# Reshaping a nanobody interface with a 3D domain-containing protein

The target was a 3D domain-containing protein from Negativicutes, possibly a single domain of the full protein.

Target sequence: MKQILKHGIMMAVFFQLLNCSAYTHTGNPTASGVYPTEGMAASDHLPFGSVVTLPDGRELVVTDRFGGGYSDRLDIFMDSVSDCWEFGRQWLKCRVVTPNA

Starting nanobody (VHH) sequence: QVQLVESGGGLVQTGGSLRLSCAASGRTFSDLDMGWFRQAPGKEREFVSSISKDGGSTFYANSVKGRFTISRDNAKNTVYLQMNSLKAEDTAVYYCAAALWVVTGSRLRISDFYWGQGTQVTVSS

The site spanned target strands (including Ser21 to His25, Arg73 and Asp75), loops (including Thr26, Pro36, Phe66 and Arg89) and a helical stretch from Val81 to Glu86. Numbering is sequential along each chain, not by an antibody scheme. All structures and binding effects here came from computational prediction rather than experiment. The starting design, the first running best, could not be placed on the target with confidence.

## Round 1: I110W + S111G

Relative to the start, I110W + S111G made the predicted interaction stronger. In CDR3, the new Trp110 lay against target Ser21, Cys84 and Trp85, and its backbone hydrogen-bonded to Arg73. Gly111 only grazed target Arg73 and Arg89. An aromatic anchor beside a flexible glycine may have helped the loop settle. Both replacements were kept.

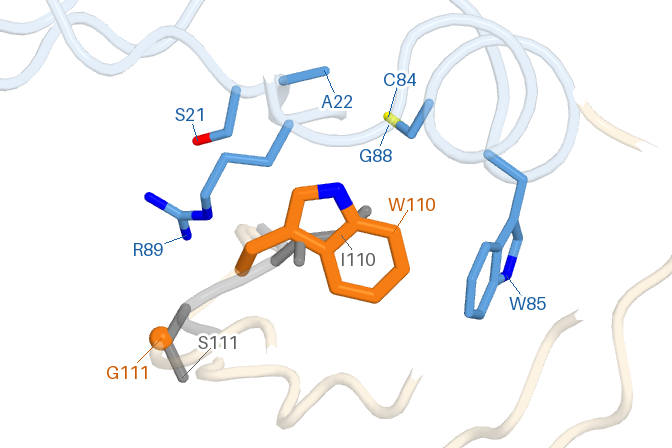
I110W + S111G near target Ser21, Cys84 and Trp85, with old side chains in gray, new ones in orange and target residues in blue. The close-ups each come from a single predicted structure, whose polar contacts are dashed; a bond that most other predictions lack is treated as absent in the text.

## Round 2: W110F

Carrying W110F, the modelled complex appeared more stable than the running best. Phe110 retained target Cys84 and Trp85 but gave up Ser21 and the bond to Arg73, while binder Arg107 gained contact with target Asp64. The smaller ring perhaps fitted more comfortably. It was carried forward.

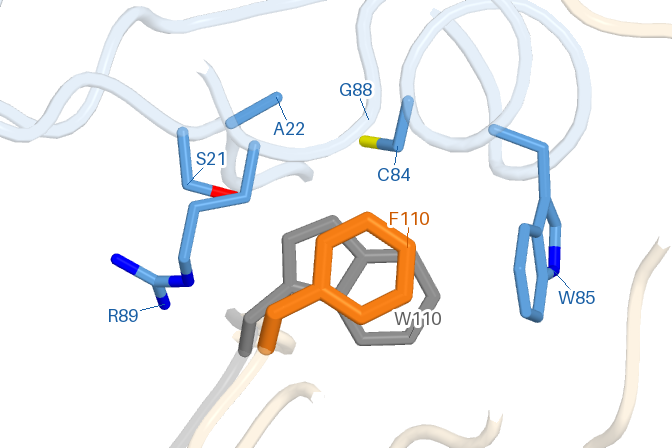
W110F near target Ser21, Cys84 and Trp85.

## Round 3: G35I + R109I

With G35I + R109I, the binder formed a far weaker predicted interaction, and no reliable pose emerged. Gly35 in CDR1 had skimmed target Trp85. Arg109 in CDR3 had rested on target Tyr23 and Phe66 and hydrogen-bonded to the Phe66 backbone. Branched isoleucine might have crowded the first position or lacked reach at the second. The pair was dropped.

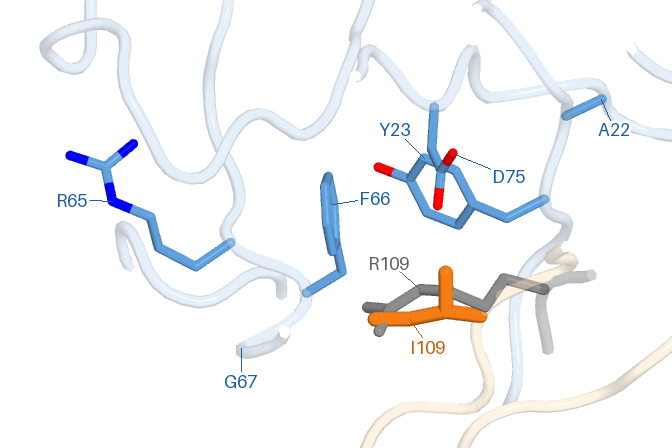
R109I near target Tyr23, Phe66 and Asp75.

## Round 4: G105Y + R109W

Incorporating G105Y + R109W boosted predicted affinity. Where Gly105 in CDR3 had only brushed target Thr26, Tyr105 leaned on Asn28 and made backbone hydrogen bonds to Thr26 and Asn28. Trp109 lost arginine's hydrogen bond but still met target Tyr23 and Phe66, plausible partners for an aromatic ring. Binder Arg107, Leu108 and Phe110 also gained contacts. Both replacements stayed.

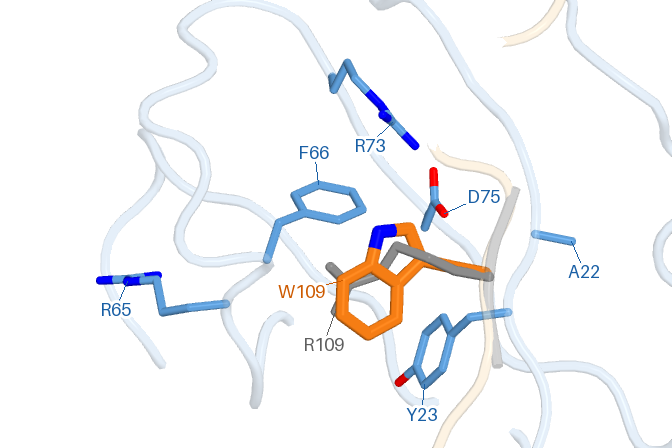
R109W near target Tyr23, Phe66 and Asp75.

## Round 5: S106Y

When S106Y was made, predicted recognition of the target remained about the same. Like serine, Tyr106 in CDR3 bonded to target Thr26 through its backbone and touched Pro29 and Thr30. It also reached Ala31, but binder Arg107 lost its packing against target Pro36 and Asp64, perhaps cancelling the gain. Ser106 remained.

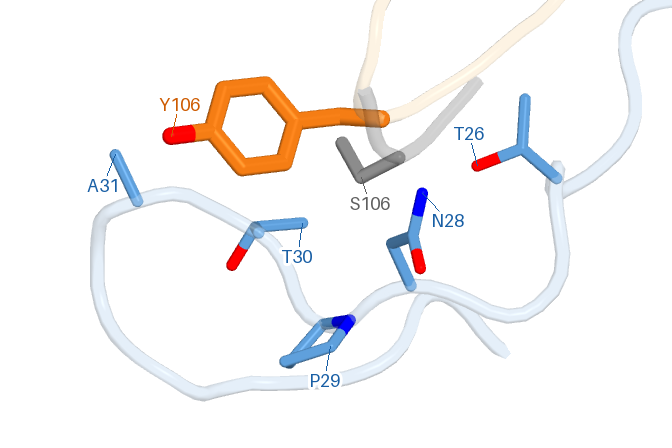
S106Y near target Thr26, Pro29, Thr30 and Ala31.

## Round 6: Y105E + G111V

The prediction for Y105E + G111V was a steep decline from the running best. Glu105 lost tyrosine's bonds to target Thr26 and Asn28 and merely grazed Thr30. Val111 kept a backbone bond to target Arg73 and added Phe66 and Arg89, but binder Phe110 slipped off target Cys84. Losing the ring or stiffening the loop could each have hurt, and neither replacement was kept.

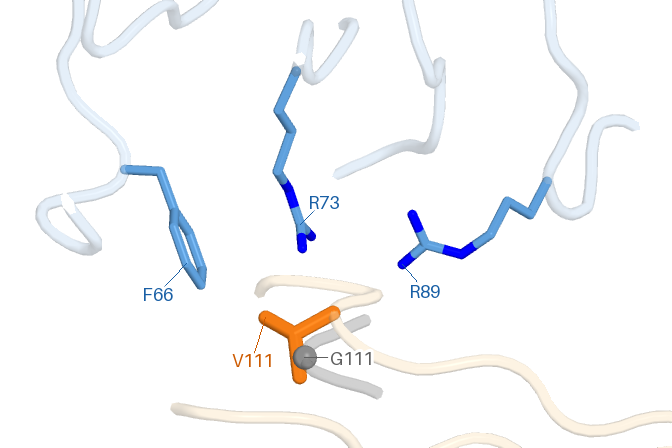
G111V near target Phe66, Arg73 and Arg89.

## Round 7: D33S + W101F

Relative to the running best, D33S + W101F made the computed interaction much weaker. Ser33 in CDR1 touched target Trp85 as aspartate had, while position 101 in CDR3 shifted from target Cys84 to Trp85. Binder Phe37, Arg107 and Leu108 lost contacts as Trp109 and Phe110 gained others. These shifts did not clearly explain so large a fall. The pair was discarded.

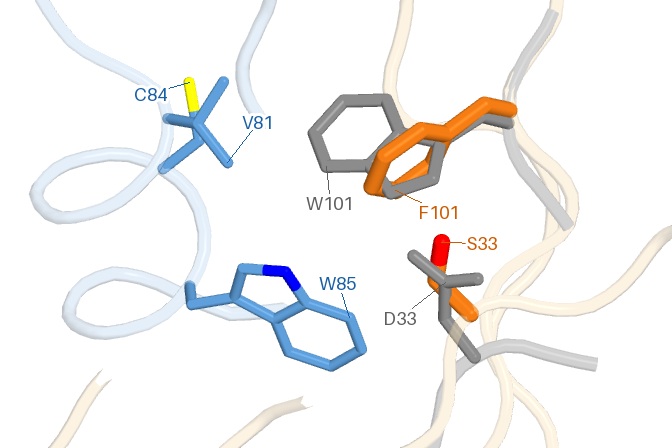
W101F + D33S near target Val81, Cys84 and Trp85.

## Round 8: S50L + F113H

Carrying S50L + F113H, the predicted complex appeared far less stable and had no dependable pose. Ser50 in CDR2 had touched and hydrogen-bonded to target Trp85, while Phe113 in CDR3 had covered Trp85, Gly88 and Arg89. Leucine lacks the hydroxyl and histidine is more polar than phenylalanine, so the hold on Trp85 may have suffered twice. Neither was retained.

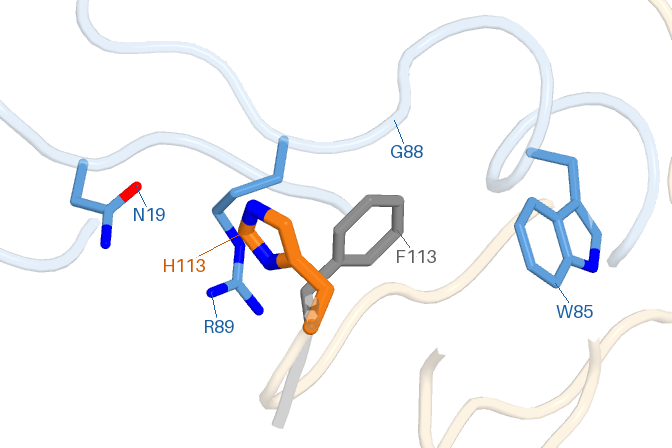
F113H, laid onto the earlier design's pose, near target Trp85, Gly88 and Arg89.

## Round 9: G35P + S106T

With G35P + S106T, the modelled interaction was much weaker than that of the running best. Pro35 pressed on target Trp85, which glycine had only skimmed, but binder Phe37 lost its own contact there. Thr106 retained target Thr30 but lost Pro29 and part of the bonding to Thr26. Both residues restrict the backbone, which may have distorted the fit. The pair was dropped.

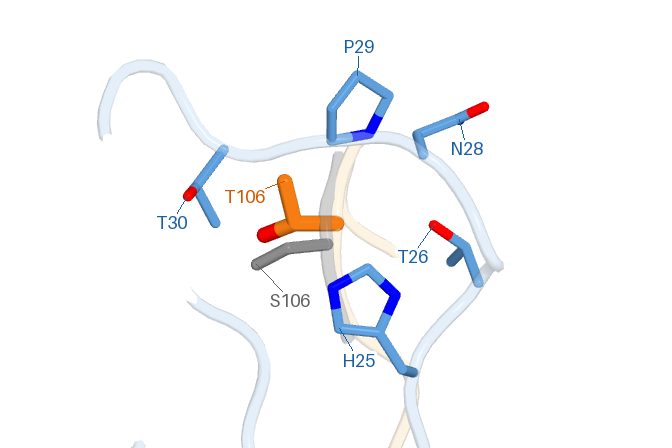
S106T near target Thr26, Pro29 and Thr30.

## Round 10: V103L + T104V

Incorporating V103L + T104V reduced predicted affinity. Both CDR3 positions had only brushed target Thr26; Leu103 still did, and Val104 grazed Phe66. Binder Trp109 gained contacts, but Tyr105 lost its hold on target Thr26 and Asn28. These marginal residues may matter by shaping the loop. The running best stood.

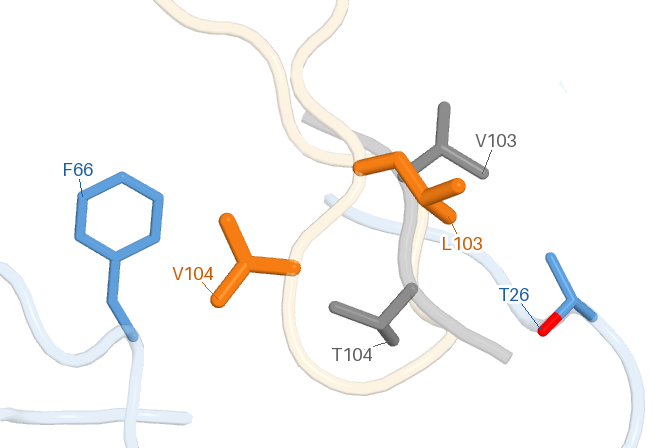
V103L + T104V near target Thr26 and Phe66.

## Round 11: D33E + Y105E

When D33E + Y105E was introduced, predicted recognition deteriorated sharply. Glu33 still met target Trp85, but Glu105 only skirted Thr26 and Asn28, and binder Ser106 lost a bond to target Thr26. The resemblance to round 6 cast suspicion on Y105E, although it was never tried alone. Both replacements were discarded.

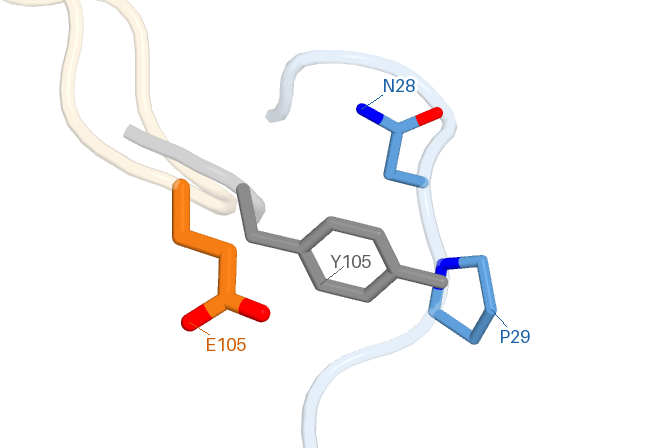
Y105E near target Asn28 and Pro29.

## Round 12: S50L + F113Q

The forecast for S50L + F113Q was a large decline, with no trustworthy pose. Glutamine offered no ring to take over from Phe113 on target Trp85, Gly88 and Arg89, and leucine again removed the Ser50 hydroxyl that had bonded to Trp85. Because round 8 shared S50L, position 113 could not be singled out. The pair was dropped.

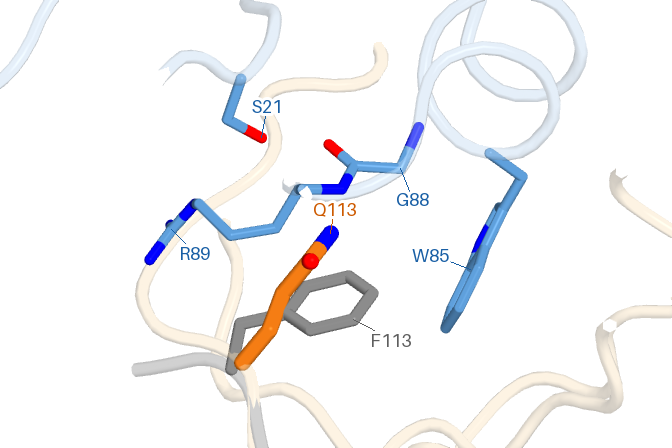
F113Q, laid onto the earlier design's pose, near target Trp85, Gly88 and Arg89.

## Round 13: V103D + R107Y

Relative to the running best, V103D + R107Y made the predicted interaction stronger. Valine had grazed target Thr26, whereas Asp103 made no lasting contact. Tyr107 gave up arginine's salt bridge to target Asp64, kept Tyr23 and Pro36, and added Tyr35. A ring may suit this aromatic, proline-containing patch, while aspartate may suit exposure to water. Both were carried forward.

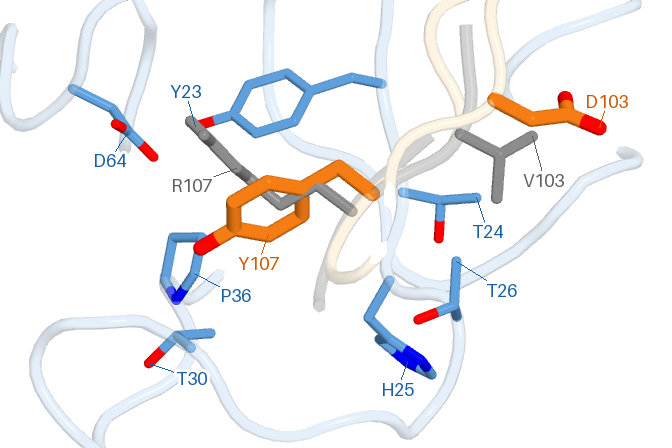
R107Y + V103D near target Tyr23, Thr26, Pro36 and Asp64.

## Round 14: T104E + F110Y

Carrying T104E + F110Y, the modelled complex appeared much less stable and lost its defined pose. Thr104 had only brushed target Thr26. Phe110 had nestled against target Cys84, Trp85 and Gly88, with backbone bonds to Ala22 and Arg89. A hydroxyl may have been unwelcome there, or Glu104 may have upset the loop. Neither was kept.

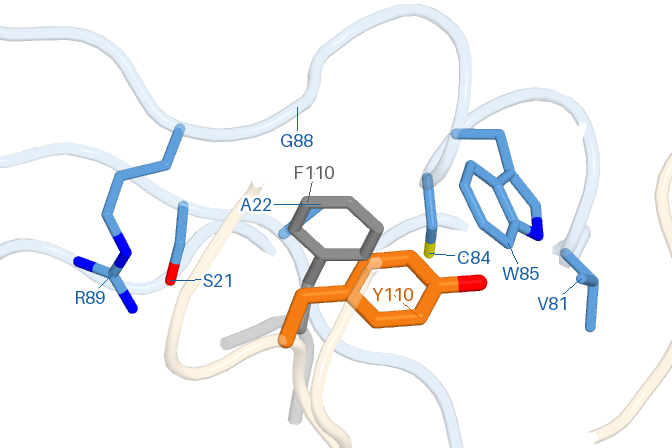
F110Y near target Ala22, Cys84, Trp85 and Gly88.

## Round 15: W109R

With W109R, the binder formed a weaker predicted interaction than the running best. Trp109 had spanned target Tyr23, Ala42, Phe66 and Asp75. Arginine kept Tyr23 and Phe66 and formed a salt bridge to Asp75, but lost Ala42 and came close to the like-charged target Arg73. Repulsion and poorer packing probably outweighed the bridge. Trp109 remained.

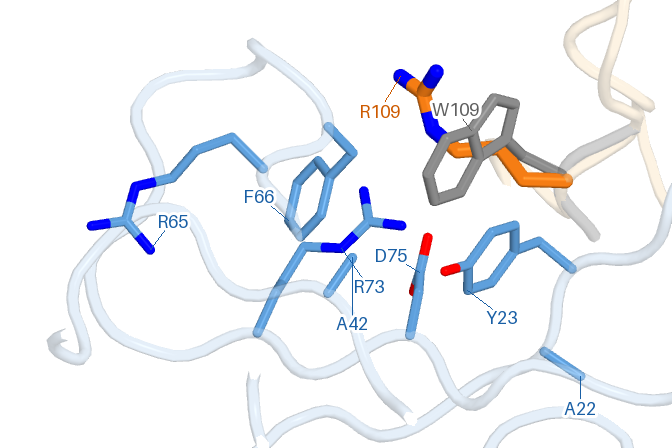
W109R near target Tyr23, Ala42, Phe66, Arg73 and Asp75.

## Round 16: W101I

Incorporating W101I boosted predicted affinity. Trp101 had rested on target Val81, Cys84 and Trp85, whereas Ile101 only grazed Trp85. Binder Phe110 regained a backbone bond to target Arg73 while losing Gly88 and its bond to Arg89. The contacts did not explain the gain, though relief of crowding was possible. The replacement was kept.

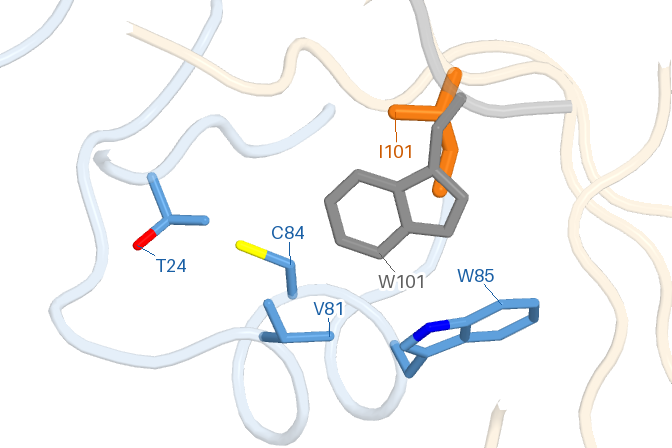
W101I near target Val81, Cys84 and Trp85.

## The final design

The best design carried W101I + V103D + G105Y + R107Y + R109W + I110F + S111G. Its interface was confidently modelled, and its predicted binding far surpassed that of the start.

Final sequence: QVQLVESGGGLVQTGGSLRLSCAASGRTFSDLDMGWFRQAPGKEREFVSSISKDGGSTFYANSVKGRFTISRDNAKNTVYLQMNSLKAEDTAVYYCAAALIVDTYSYLWFGDFYWGQGTQVTVSS

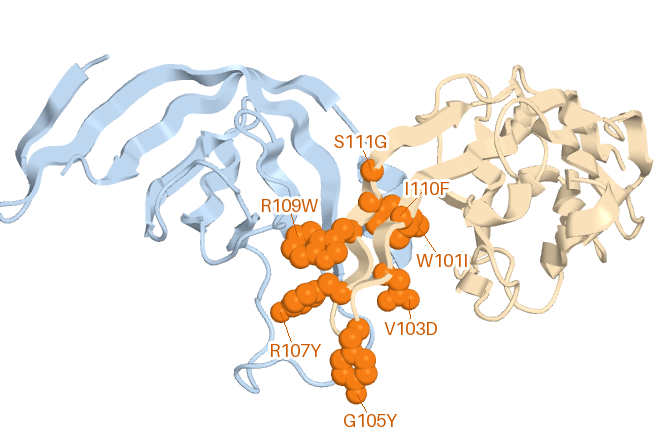
The final complex, with the target in pale blue, the binder in pale orange and side chains that differ from the start as orange spheres.

## What this target wants from a binder

The predictions favored surrounding target Trp85 with the binder's aromatic Phe37, Phe47, Phe110 and Phe113, alongside the smaller Asp33, Ala99 and hydrogen-bonding Ser50. They also favored a CDR3 whose backbone bonded to target Ala22, Thr24 and Thr26 through Phe110, Leu108 and Ser106. Tyr105 lay on target Asn28 and Pro29, while Tyr107 and Trp109 shared target Tyr23. Binder Asp112 formed a salt bridge with target Arg89.

Single replacements gave the clearest preferences: tryptophan over arginine at binder position 109, phenylalanine over tryptophan at 110, and isoleucine over tryptophan at 101. Tyrosine at 106 added nothing overall.

With less certainty, since these came from paired replacements, the predictions favored keeping glycine at 35 and 111 and avoiding leucine at 50, glutamate at 105, tyrosine at 110, polar residues at 113 and changes to Asp33 or Thr104.